The target is superoxide reductase from Desulfurella: MSKLADFVKYEADEKKEKHVPVIDAPNTVKKGEFFSVTVTVGKDIPHPNTKEHYIGWIEGFVVPKSGVAKSIGKFVFEPEITDSTATFRIRLEEDATLFAWGYCNIHGLWENSKEIKVG

The starting nanobody, numbered sequentially along its chain, is: QVQLVESGGGLVQAGGSLRLSCAASESLDNFFVMGWFRQAPGPEREFVATIMLYDGGTYYRNSVKGRFTISRDNAKNTVYLQMNNMKPEDTAVYYCAALGWFSASPKERNVYWGQGTQVTVSS

Here is the predicted structure of the unmutated complex.
């Protein structure tokens, strides 16, 4: 049977299209203060952006240490026109893990995550 | 403990239709996303269609868009793949897969797979 990576990818790209979302956010934030989270697919190695091959969307989720996952938003991109980058302004009351998902219409779903401390 | 059971595969003429079913042993609310993947002879399993169970969004591999439709019936804990205007290149073993909700450990995500159902499209 196939492994976890066959359904959701979250390791280095073997095909050099760089699908794994890159999460740019502070490691530590102040409780209750808004901060920026920027998610990019194709940051180091650009992804194709044509009508036939594109990143369709990026969605973010936050999982608080003591709570349940919540969507922080979703950016749906127009092929050819919109670059696969998304910025969210969020605030946290406790330590949490951010998850970022990207969708490629050829290669499926890709995930990355980052722990954020509330200090 | 989670089981996914595919059904509906078989032989179909080019241009024909089939509907695959994937019955889950639990409520679909327990899953974040479900999808269909396929494997023709060769090493790689390819994405076909997914449905995001939390908001109902559907996404398709480009080569099947407009021909295949993924859907769900929450009352029956079942996800379907309606395959229309089938082509010989659609011949493959089709697998249903489900991914559980997030946990704090992204590397220990619960992924469930069915055993697969053969679909053969004759020209």

Every structure and outcome here comes from prediction, and none has been measured.

After F32R and Y54F, how well does this binder bind? Far less well than the starting design, by prediction. Binder Phe32 in CDR1 rests against target Phe61 and Trp101, while Tyr54 in CDR2 touches target Phe61 and hydrogen-bonds to Glu59. The mutations put a charge beside aromatic rings and remove a hydroxyl. Either could explain why the variant cannot be placed reliably. The start remains the template, the best design so far.

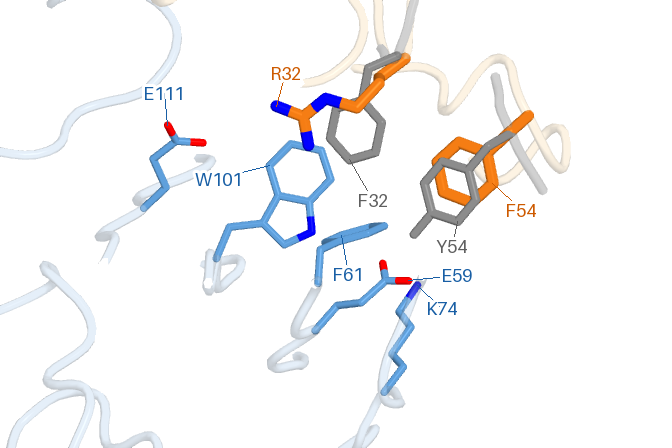
F32R and Y54F near target Glu59, Phe61 and Trp101, with old side chains gray, new ones orange and target residues blue. Only one of the repeated predictions is pictured each time, with dashes for its possible hydrogen bonds; the description keeps to bonds found in a majority of the models.

Where does the R109W variant land relative to the template? It is predicted to land far below. Binder Arg109 in CDR3 forms a salt bridge with target Glu111, which bulky, neutral tryptophan cannot supply. No dependable complex emerges, suggesting that arginine's charge or shape matters, and the mutation is dropped.

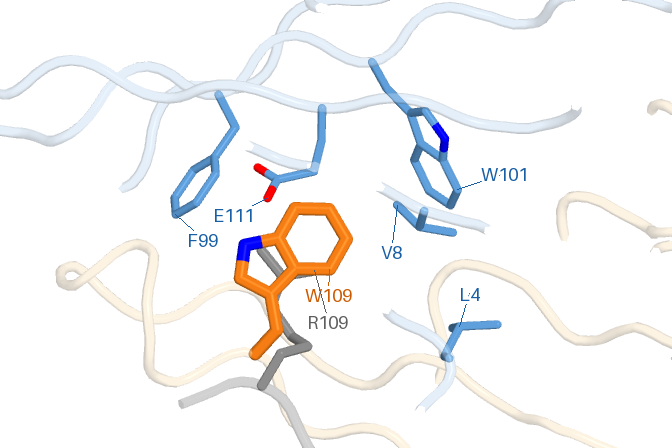
R109W near target Phe99, Trp101 and Glu111.

If Y54R and F102M were made, would binding suffer? Yes, it is predicted to, so the template stays. Binder Phe102 in CDR3 covers a hydrophobic patch of target Phe61, Val63, Ala69, Phe99 and Trp101. Arginine at binder position 54 could in principle pair with target Glu59, but both mutations remove an aromatic ring, and the variant's placement is too uncertain to show what replaces them.

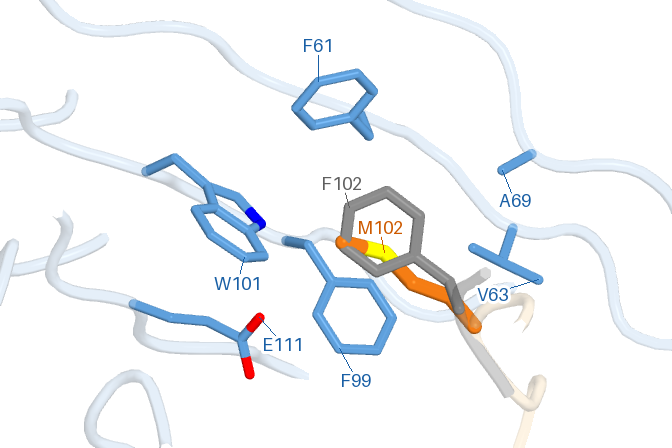
F102M near target Phe61, Val63, Ala69, Phe99 and Trp101.

Were the binder to carry G57S and K107P, how would it fare? It is expected to be on par with the template, and neither mutation is kept. Binder Ser57 in CDR2 only grazes target Lys74, where glycine had no lasting contact, and CDR3 position 107 has no steady partner before or after. Elsewhere, binder Val111 gains target Lys3 while binder Pro106 loses target Phe99.

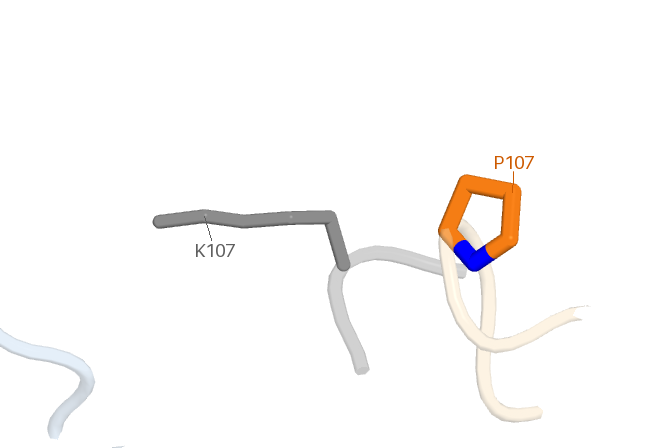
K107P, with the old binder laid onto the new pose and no target residue near enough to draw.

Are Y54W and Y59D worth making? Probably not, since predicted binding falls sharply. Binder Tyr59 in CDR2 lies against target Trp57 and Tyr103 and hydrogen-bonds to Lys74. Aspartate gives up that aromatic surface, while tryptophan at position 54 is larger than tyrosine and lacks its hydroxyl. The variant finds no convincing fit and is discarded.

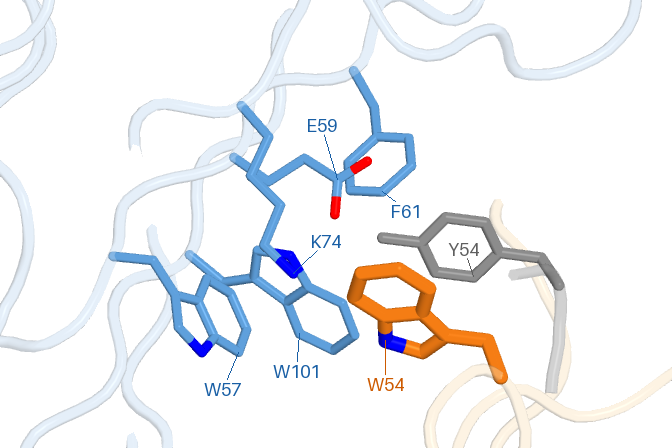
Y54W near target Trp57, Glu59, Phe61 and Lys74.

With F102S and P106E, how well does the binder bind? Much less well in the prediction, so both are dropped. Binder Phe102 and Pro106 both touch target Phe99. A small polar residue and an acid probably suit that nonpolar surface poorly, though there is no trustworthy pose to confirm it.

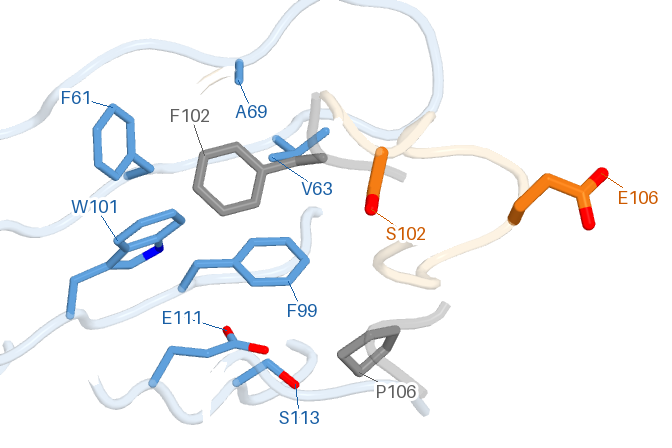
F102S and P106E near target Phe61, Phe99, Trp101 and Glu111.

Where does the variant with L99R and N110K land? Above the template in predicted binding, so it becomes the new template. In CDR3, binder Arg99 keeps leucine's contacts with target Phe7 and Trp101 and adds a salt bridge to Glu111. Its long stem can pack while its tip pairs with the acid. Binder position 110 has no steady contact either way, so Arg99 is the likelier contributor, but this trial does not separate them. Binder Arg109 also gains a hydrogen bond to target Ser113.

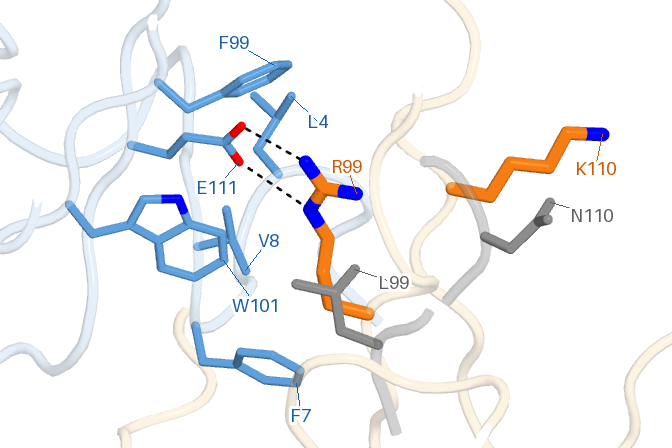
L99R and N110K, with target Phe7, Trp101 and Glu111.

Would binding suffer if Y54V and R99Y were made? Yes, the predicted loss is large, and the template stands. Valine cannot reproduce the hydrogen bond from binder Tyr54 to target Glu59, and tyrosine cannot form the salt bridge from binder Arg99 to target Glu111. Either loss might explain the lack of a reliable complex.

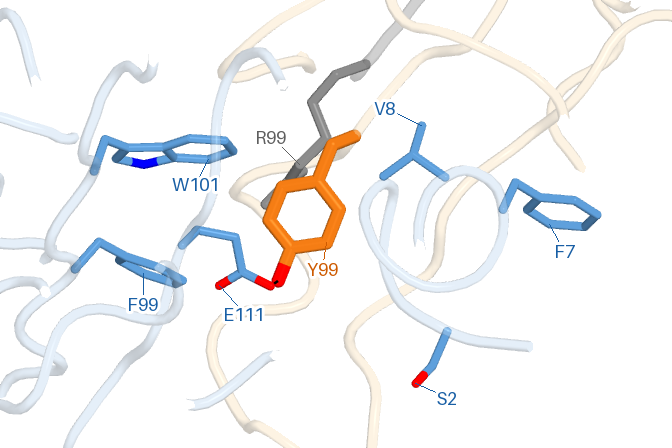
R99Y near target Phe7, Trp101 and Glu111.

How would the binder fare carrying M52H and R109K? Far worse than the template, by prediction, so neither is kept. In CDR2, binder Met52 touches target Leu109, whereas histidine meets target Trp57 and Trp101. Binder Lys109 loses the hydrogen bond to target Ser113 and merely brushes Tyr10. Positive charge alone may be insufficient there, although the histidine could equally be responsible.

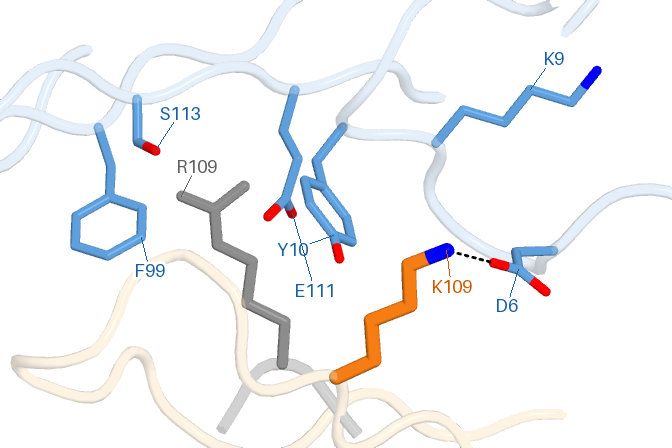
R109K near target Tyr10, Glu111 and Ser113.

Is it worth trying T50R with V111P? Probably not, as a steep drop is predicted. Binder Thr50 in CDR2 sits against target Leu109, where a long, charged arginine may not fit. Binder Val111 in CDR3 has no steady target contact, but proline could distort its loop. The variant has no clear binding position and is set aside.

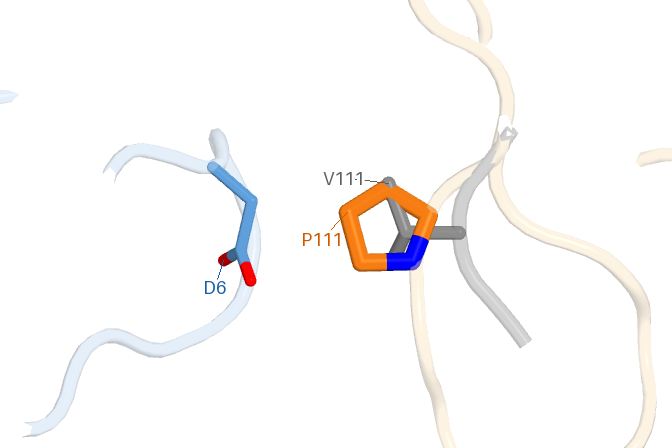
V111P near target Asp6, with the variant laid onto the earlier design's pose.

After R99N and F102L, how well does the binder bind? Less well, the prediction says, and the template is unchanged. Short, neutral binder Asn99 loses the salt bridge and only skims target Leu4, Trp101 and Glu111. Binder Leu102 keeps most of the hydrophobic patch but loses target Trp101. The whole pose shifts, moving binder framework residue Phe37 from target Phe7 to Val8.

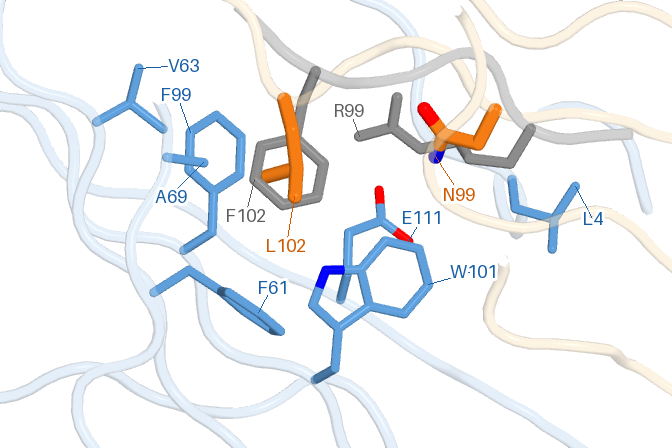
R99N and F102L near target Phe61, Phe99, Trp101 and Glu111.

Where does Y54L land relative to the template? Far below it in predicted binding, with no settled pose, so it is rejected. This trial isolates binder Tyr54. Leucine remains hydrophobic but offers neither a ring for target Phe61 nor a hydroxyl for target Glu59, suggesting that one or both matter.

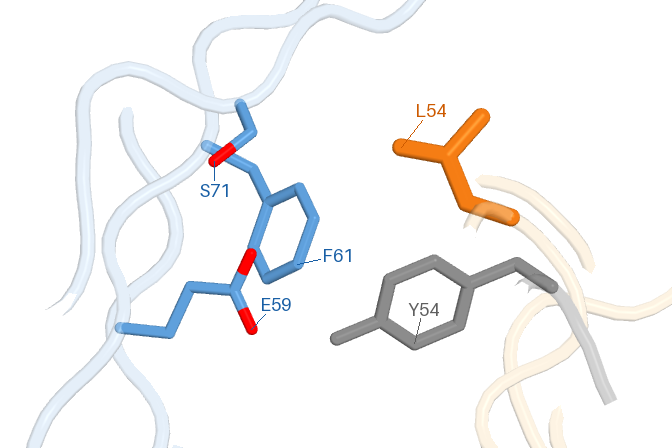
Y54L near target Glu59, Phe61 and Ser71.

If V33M and F102L were made, would binding suffer? No, it is predicted to improve, and both enter the template. In CDR1, binder Met33 keeps valine's contacts with target Phe7 and Trp101, and its longer chain also reaches Leu109. Binder Leu102 holds target Phe61, Ala69 and Phe99 but gives up Val63 and Trp101. Binder Ala104 gains a backbone hydrogen bond to target Thr97. F102L has now accompanied both a loss and a gain, so leucine seems acceptable, though its own effect is unknown.

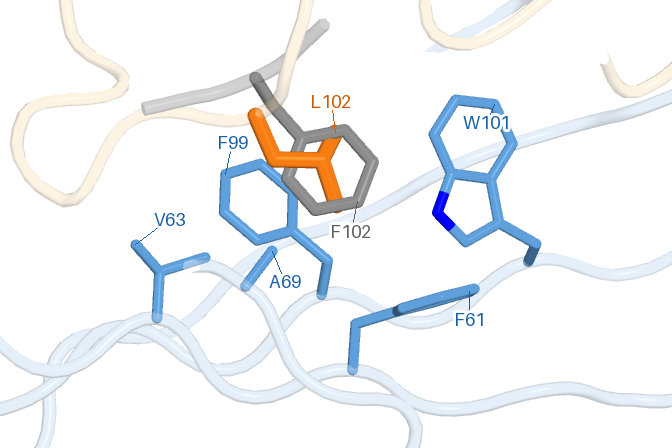
F102L near target Phe61, Ala69 and Phe99.

Were the binder to carry A104F, how would it fare? Better in the prediction, making this the new template. Binder Ala104 in CDR3 touches target Lys65. Phenylalanine retains that contact and the backbone bond to target Thr97, and extends over Pro64, Asp95 and Ala96. The added packing plausibly explains the gain. A salt bridge also appears between binder framework Glu44 and target Lys15.

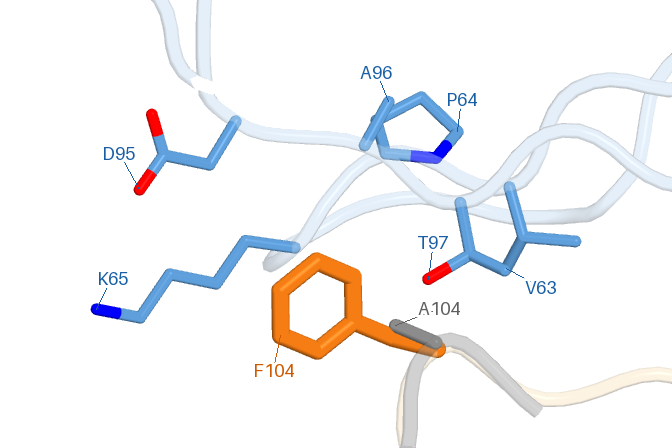
A104F near target Pro64, Lys65, Asp95, Ala96 and Thr97.

Is L102Y worth making? Probably not, because predicted binding falls greatly, and leucine stays. Binder Tyr102 still touches target Phe61 and Phe99 and adds a hydrogen bond to Glu111, but loses Ala69. The pose shifts, and binder Met52 leaves target Leu109. Since phenylalanine fits here in earlier templates, the hydroxyl is a likelier problem than the ring.

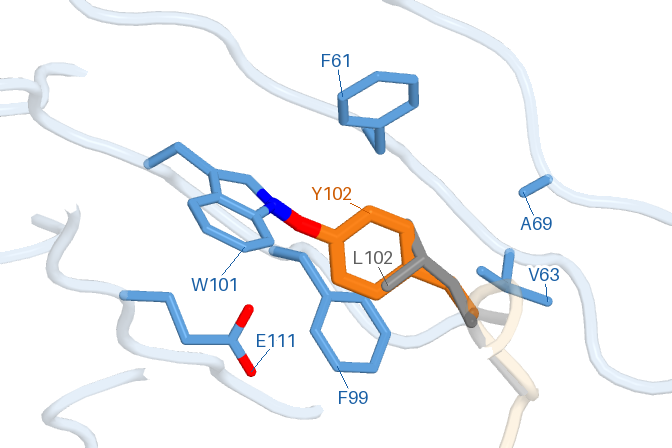
L102Y near target Phe61, Ala69, Phe99 and Glu111.

After S103F and V111M, how well does the binder bind? Far less well, by prediction, so neither is adopted. In CDR3, binder Ser103 lightly contacts target Val63 and Phe99, and binder Val111 now rests on target Phe7. Both replacements are larger and may crowd the interface, but without a credible pose the cause remains open.

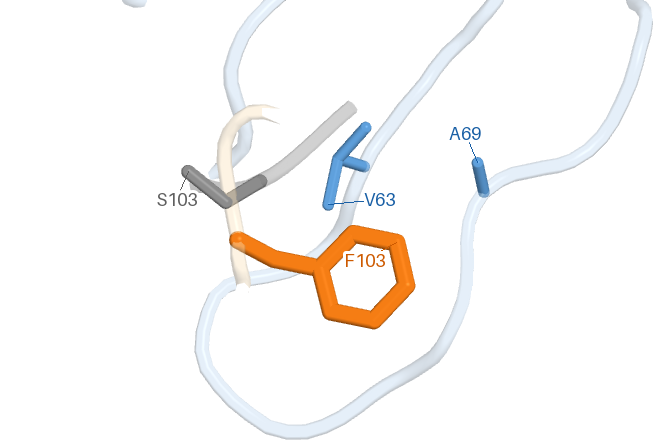
S103F near target Val63 and Ala69, with the variant laid onto the earlier design's pose.

The best design carries V33M, L99R, F102L, A104F and N110K. Its interface is modelled with confidence, and it is predicted to bind far better than the start: QVQLVESGGGLVQAGGSLRLSCAASESLDNFFMMGWFRQAPGPEREFVATIMLYDGGTYYRNSVKGRFTISRDNAKNTVYLQMNNMKPEDTAVYYCAARGWLSFSPKERKVYWGQGTQVTVSS

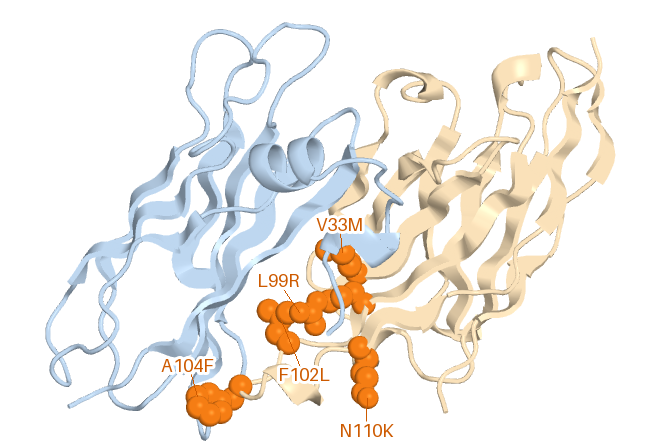
The final complex, with the target pale blue, the binder pale orange and the mutated side chains as orange spheres.

The predictions favor a binder that covers this target's aromatic and aliphatic surface while pairing with nearby acids. In the binder's CDR3, that means Arg99 lying along target Phe7 and Trp101 and joining binder Arg109 at target Glu111. Binder position 102 suits nonpolar leucine or phenylalanine against target Phe61, Ala69 and Phe99. Phenylalanine at binder position 104, beside target Pro64 and Lys65, is the only gain traced to a single mutation.

In the other loops, the predictions favor keeping binder Tyr54 against target Glu59 and Phe61. The best design also has aromatic Phe32 and Tyr59, and uncharged Met33, Thr50 and Met52 around target Leu109, though these are tested only in paired mutations. Its framework residues Phe37, Phe47 and Trp113 add packing but go untested.

The clearest changes to avoid, by prediction, are Y54L, R109W and L102Y. Paired trials also caution against short polar residues at hydrophobic contacts and against giving up the binder's Arg99 salt bridge. A new hydrogen bond need not help if the surrounding packing is lost.